Student: The target is a CopG-family ribbon-helix-helix protein from Xanthomonadaceae: MGRLPTSFINAHDADEIRRLAEKHGIPFNEAVRQIVALYFRQPFPLSRKRMGDSKTDRLPEMVAPRHVVEGIHALASSLGHTRGEVLRQIIRGTLRKRRGRD

The starting design is an 82-residue minibinder: SAQKEQMADLFKDAYFELQDGKDEGLDPAYLAETRKKVDDLKAEFEKIASSAKSEEELVRRSSALEDENFRVSKAFRKRADQ

Computed backbone of the complex, before any changes:
């Protein structure tokens, strides 16, 4: 296990995570961990361009599997992003994919 | 150090936000004011980091700077979204 850093995310994405957490009866951090885990099981391309929308909500520091922590670090290095930006893109993209299945 | 890496990411994101605001045509005086706030937070963090003798001490002494960086970023995004 390792730790993902605190970061900031878009308020709409944070609201979606809260709704997902409430729907499944799990804590906010567990919902985030599951979203990120889904990404690493079925990755999709991340953008080299930073997301341009507001980041007004905090993602707290959280425990995650080592391969997730290392994967996020590698993606940040490869894309020239912060780990926070990688997390934001993973969250946004995974939420979009879930919405498209519904 | 985990805290040093985390704060470096937060400051880097803050500087990216400032550049985005500049590209969007935000008031230059406001951009300069905000940059000074971030610069001051970074400088204070670097002083704490140079003197802290453990990761626990570093986290404890820098937690207020982390919170203030969040407040600065939130205020900046609110202004930029107007």
């Amino acid at each position: 296990m390792g730790r993902l850093p605190t970061s900031f995310i878009n308020a709409h994405d944070a609201d979606e995570i809260r709704r997902l957490a409430e729907k499944h009866g799990i804590p906010f951090n567990e919902a985030v961990r599951q979203i990120v885990a889904l990404y690493f099981r079925q990755p999709f391309p991340l953008s080299r361009k930073r997301m341009g929308d507001s980041k007004t909500d905090r993602l707290p520091e959280m425990v995650a599997p080592r391969h997730v922590v290392e994967g996020i670090h590698a993606l940040a290095s490869s894309l020239g992003h912060t780990r926070g930006e990688v997390l934001r893109q993973i969250i946004r993209g995974t939420l979009r994919k879930r919405r498209g299945r519904d | 150090s985990a805290q040093k890496e985390q704060m470096a990411d937060l400051f880097k994101d803050a500087y990216f936000e400032l550049q985005d605001g500049k590209d969007e045509g935000l008031d230059p005086a406001y951009l300069a004011e905000t940059r000074k706030k971030v610069d001051d937070l970074k400088a204070e963090f670097e002083k704490i980091a140079s003197s802290a003798k453990s990761e626990e001490e570093l986290v404890r002494r820098s937690s207020a700077l982390e919170d203030e960086n969040f407040r600065v970023s939130k205020a900046f995004r609110k202004r930029a979204d107007q």

Where do they meet?

Tutor: Every structure and effect here is predicted, with no input from binding measurements. Binder helices 1 and 3 cover the target's strand residues F8, T56 and R58 and its loop around R50 to K55. Helix 1 also reaches target T82, R83 and R88, pairing acidic side chains with the arginines.

Student: What does the first trial, D13Q in the binder, do?

Tutor: It is expected to hurt badly. D13, on helix 1, hydrogen-bonds to target T82 and forms a salt bridge with target R88. Glutamine is longer and uncharged, which may be why the variant cannot be placed reliably.

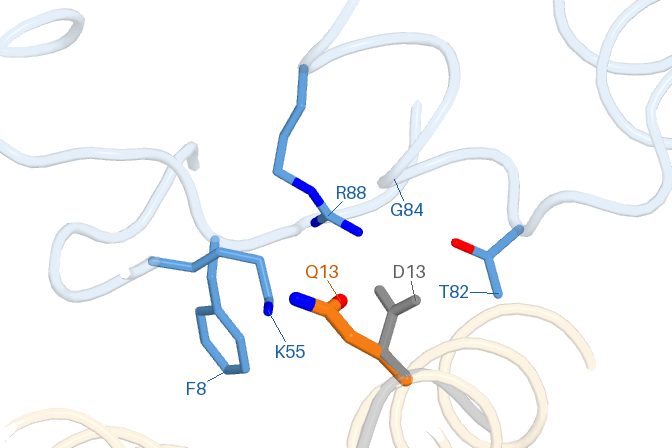
D13Q overlaid on the earlier pose, with the old side chain gray, the new one orange, and target F8, T82 and R88 blue. Here and below, any dashes link polar atoms that lie close in one sampled model; the description keeps to bonds found in a majority of the models.

Student: And K74Y, on helix 3?

Tutor: The predicted effect is negative. Lysine lies against target T56, whereas tyrosine leaves the binding mode uncertain. A rigid ring may fit there less easily than a flexible chain.

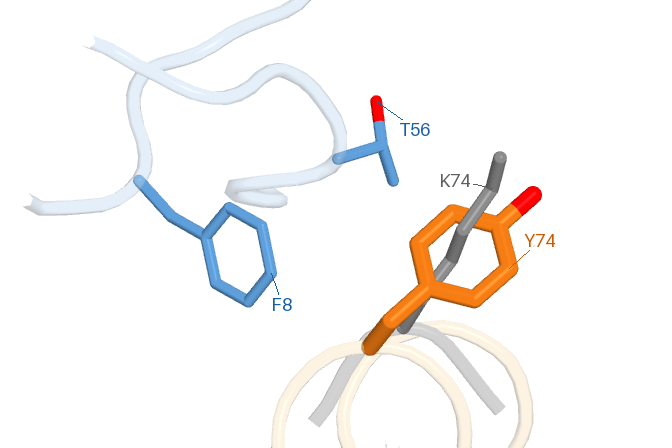
K74Y with target F8 and T56.

Student: What about S73V+R77G?

Tutor: The pair is predicted to boost binding greatly and becomes the current lead. On helix 3, serine only grazes target F8, while valine rests against the ring. Glycine gives up most of arginine's contact with target S54. Binder L10, D13 and F70 gain contacts with target S7, F8 and T6, respectively, though F70 leaves target T56. The binder may sit more snugly on the strand, but neither change can be credited alone.

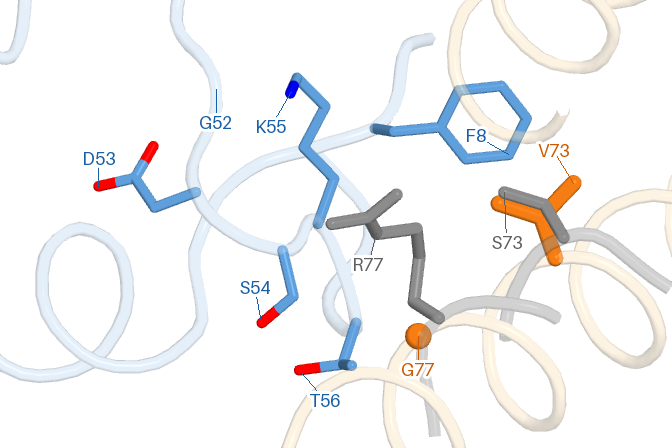
S73V+R77G with target F8 and G52 through T56.

Student: How does E17Q fare on that background?

Tutor: It is expected to help, and it carries forward. This helix 1 position loses its salt bridge to target K55 but still lies against the lysine. The contacts do not explain the gain.

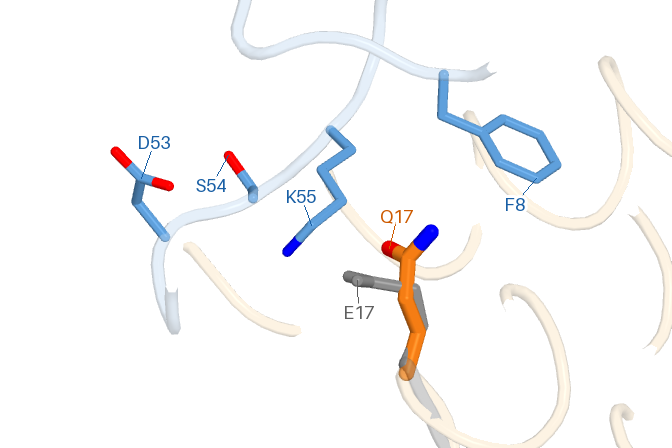
E17Q with target F8, D53, S54 and K55.

Student: What happens with V73L?

Tutor: That change is computed to be unfavorable. Leucine meets target F8 as valine does, but binder L10 loses contact with target S7. The extra bulk perhaps nudges the binder off the strand.

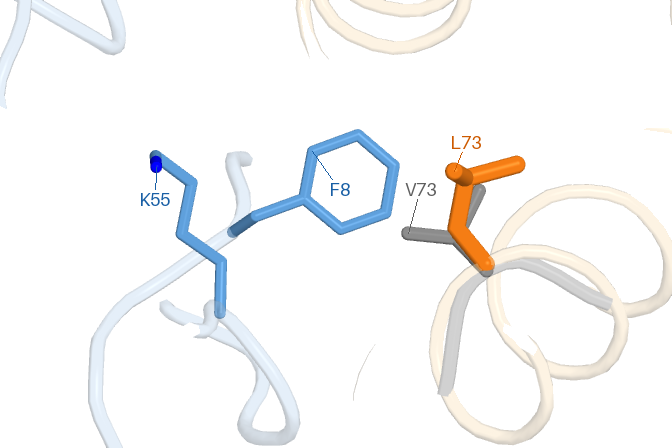
V73L with target F8 and K55.

Student: And A80I?

Tutor: It is expected to enhance affinity and joins the current lead. Alanine, near the end of helix 3, makes no lasting contact, while the longer isoleucine reaches target S54. Binder Q17 also gains a hydrogen bond to the backbone of target K55, and binder D20 a salt bridge to that lysine, suggesting a better-held loop.

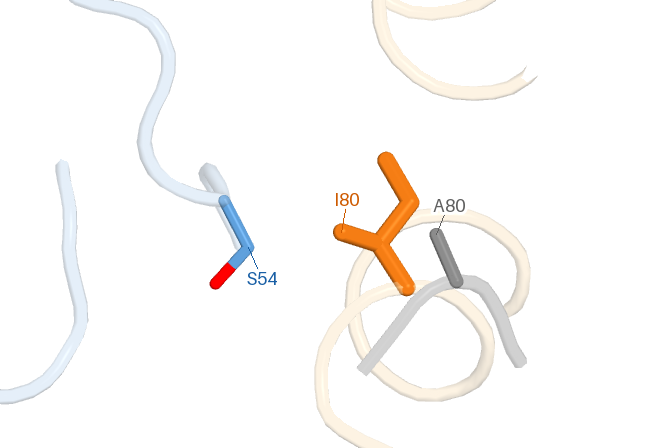
A80I with target S54.

Student: What comes of D13G+D20F?

Tutor: The predicted effect is strongly negative, and no dependable complex emerges. The pair removes D13's contacts with target F8, T82 and R88, along with D20's salt bridges to target R50 and K55. Given D13Q, losing D13 is a plausible cause, though this trial cannot separate the changes.

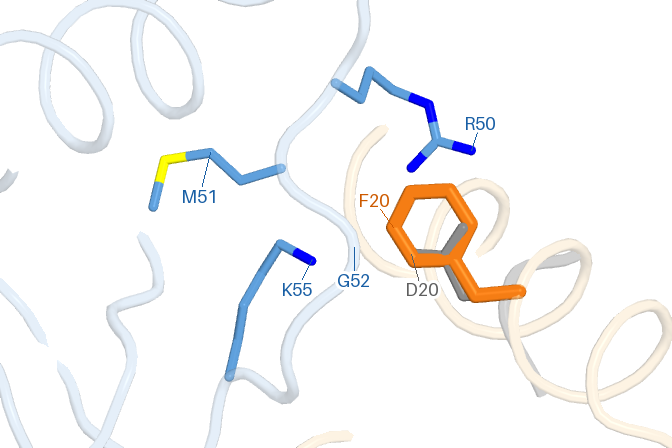
D20F overlaid on the earlier pose, with target R50, M51, G52 and K55.

Student: How about V73K?

Tutor: It is predicted to diminish binding sharply, leaving the binder's placement in doubt. Valine offers target F8 a compact nonpolar surface. Lysine would bring a positive charge beside that ring and near target K55, probably a poor match for both.

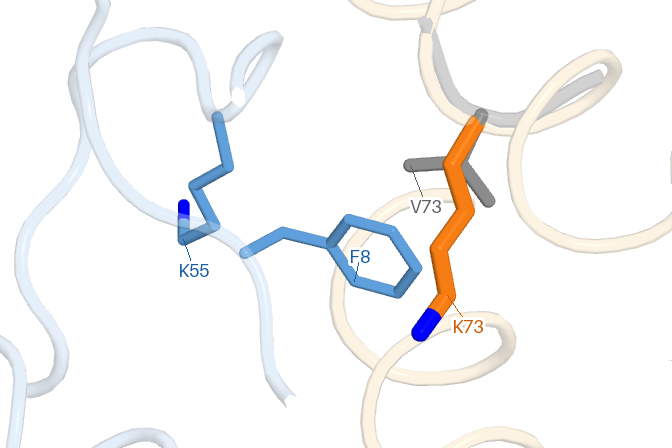
V73K with target F8 and K55.

Student: What does D13S do?

Tutor: It is expected to reduce affinity greatly. Serine still touches target F8 but loses target T82 and R88. Binder E5 gains a salt bridge to target R83, yet the loop contacts that came with A80I disappear. A small polar group apparently cannot replace the carboxylate.

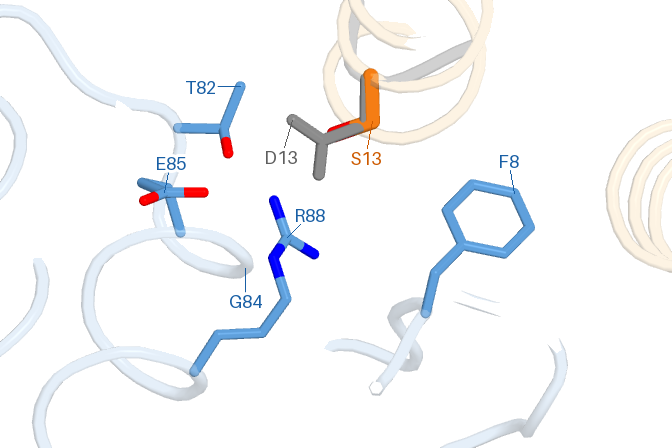
D13S with target F8, T82, E85 and R88.

Student: And F16R, on helix 1?

Tutor: This one is computed to be highly unfavorable. Phenylalanine lies against target R50, an arrangement in which an aromatic face can attract a cation. With arginine there is no trustworthy pose, possibly because the positive charges repel.

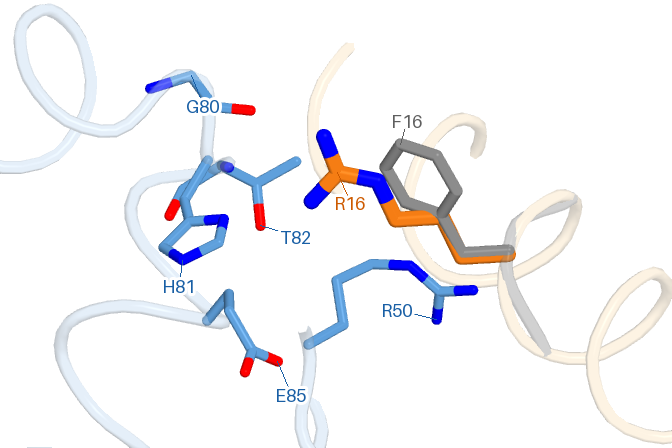
F16R overlaid on the earlier pose, with target R50, H81, T82 and E85.

Student: What about F16Y?

Tutor: The predicted effect is about neutral, so F16 stays. Tyrosine keeps the contact with target R50, suggesting that the ring matters and the hydroxyl adds little.

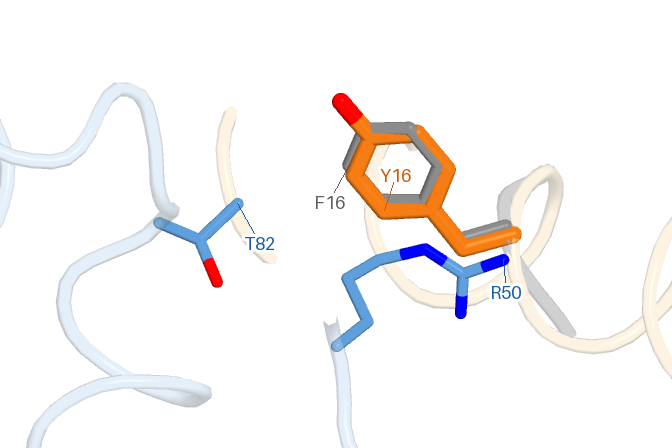
F16Y with target R50 and T82.

Student: How does D67A turn out?

Tutor: It is expected to hurt. D67, on helix 3, forms a salt bridge with target R58, whereas alanine finds no stable partner. Binder I80 also loses target S54, so the charge pair may help position the whole helix.

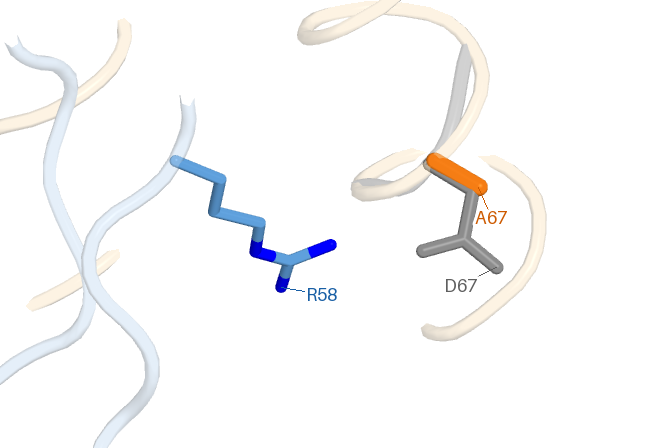
D67A with target R58.

Student: And Q17D?

Tutor: The change is predicted to diminish binding. Aspartate makes salt bridges with target R50 and K55 but gives up glutamine's packing and backbone hydrogen bond at K55. Binder D13, D20 and I80 also lose their links to target F8, K55 and S54, respectively. The new charge pairs seem not to repay those losses.

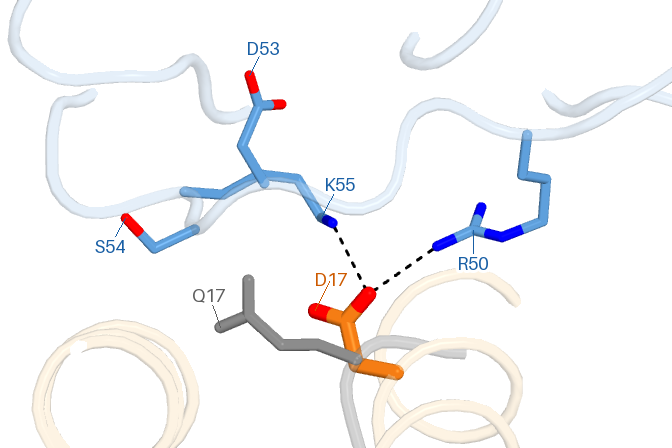
Q17D with target R50, D53, S54 and K55.

Student: What is the result for D20Y?

Tutor: It is computed to be favorable and enters the current lead. This helix 1 position trades salt bridges with target R50 and K55 for packing against target G52 and D53, plus a hydrogen bond to the G52 backbone. Binder E5 also pairs with target R83. Fitting the loop's shape may be worth more here than matching its charge.

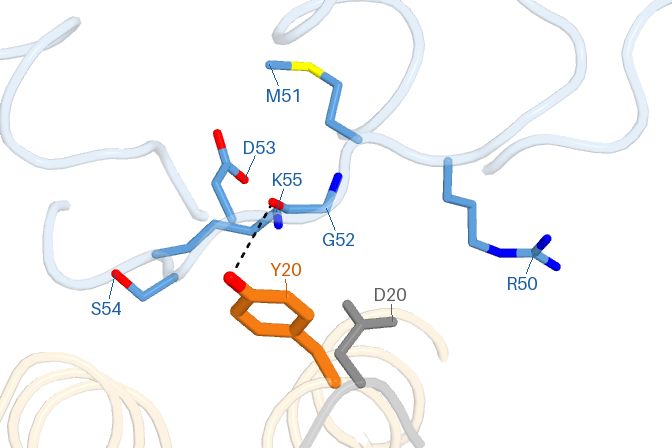
D20Y with target R50 through K55.

Student: With Y20 present, what does Q17E do?

Tutor: Predicted binding is essentially unchanged, and Q17 stays. Glutamate still lies against target K55, swapping the backbone hydrogen bond for a salt bridge, but sits near the like charge of target D53. These effects may cancel. Glutamine's earlier advantage seems to depend on the surrounding design.

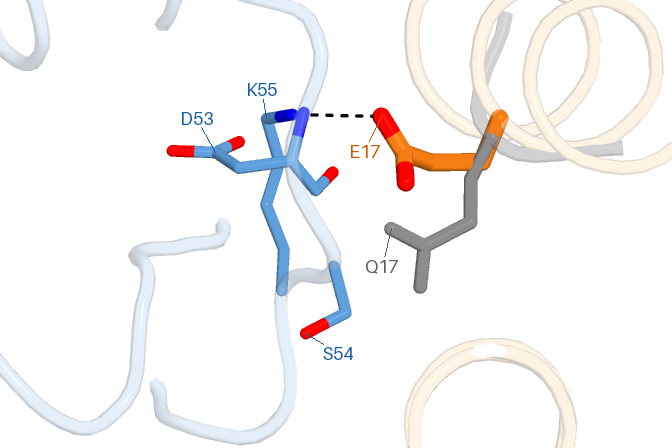
Q17E with target D53, S54 and K55.

Student: And G77D?

Tutor: A large negative effect is predicted. Glycine only brushes the target loop, while aspartate presses on target S54 and hydrogen-bonds to the backbone of target K55. Binder Q17 gains a hydrogen bond to the backbone of target D53. However, binder Y20 loses its bond to target G52, and binder Q6 and I80 lose target P5 and S54, respectively. The added side chain may crowd the loop at its neighbors' expense.

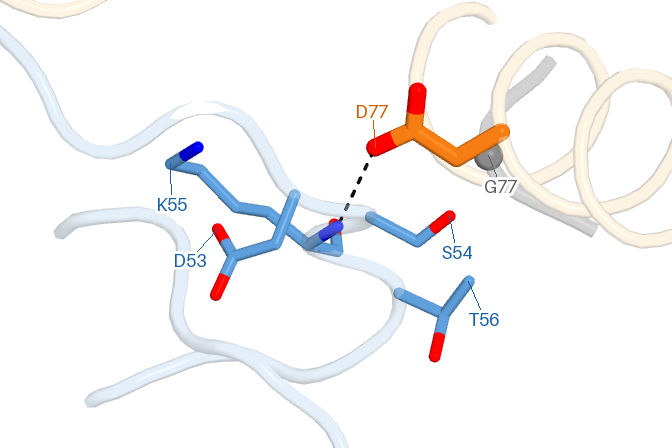
G77D with target D53 through T56.

Student: Which design is best overall?

Tutor: The one carrying E17Q+D20Y+S73V+R77G+A80I, which has a confidently modelled interface and is predicted to bind far better than the start: SAQKEQMADLFKDAYFQLQYGKDEGLDPAYLAETRKKVDDLKAEFEKIASSAKSEEELVRRSSALEDENFRVVKAFGKRIDQ

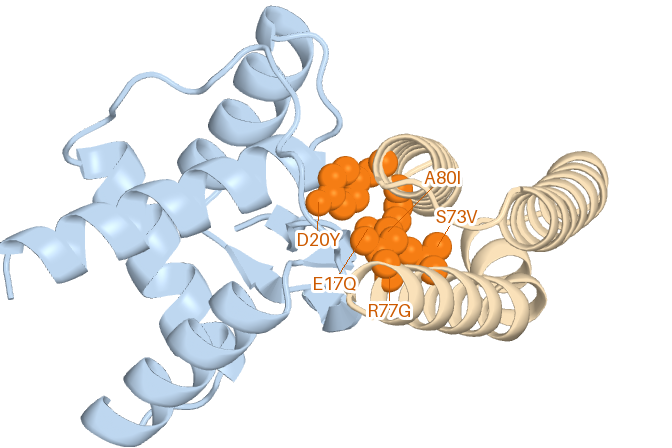
The final complex, with the target pale blue, the binder pale orange, and side chains that differ from the start as orange spheres.

Student: So what does this target want from a binder?

Tutor: On helix 1, the predictions favor aspartate at 13 for target T82 and R88, an aromatic ring at 16 for target R50, and tyrosine at 20 for target G52 and D53. Position 17 suits glutamine against target K55, with glutamate comparable in the final background.

On helix 3, they favor aspartate at 67 for target R58, compact nonpolar valine at 73 for target F8, lysine at 74 for target T56, glycine at 77 beside the loop, and isoleucine at 80 for target S54. Binder Q6, L10 and F70 cover target P5 through F8, and binder E5 and D9 pair with target R83, though no trial varies them.

The predictions argue against replacing D13, placing positive charge at 16 or 73, adding bulk at 73 or 74, removing the acid at 67, or putting aspartate at 17 or 77. They favor a new salt bridge or hydrogen bond only when it outweighs the contacts it displaces.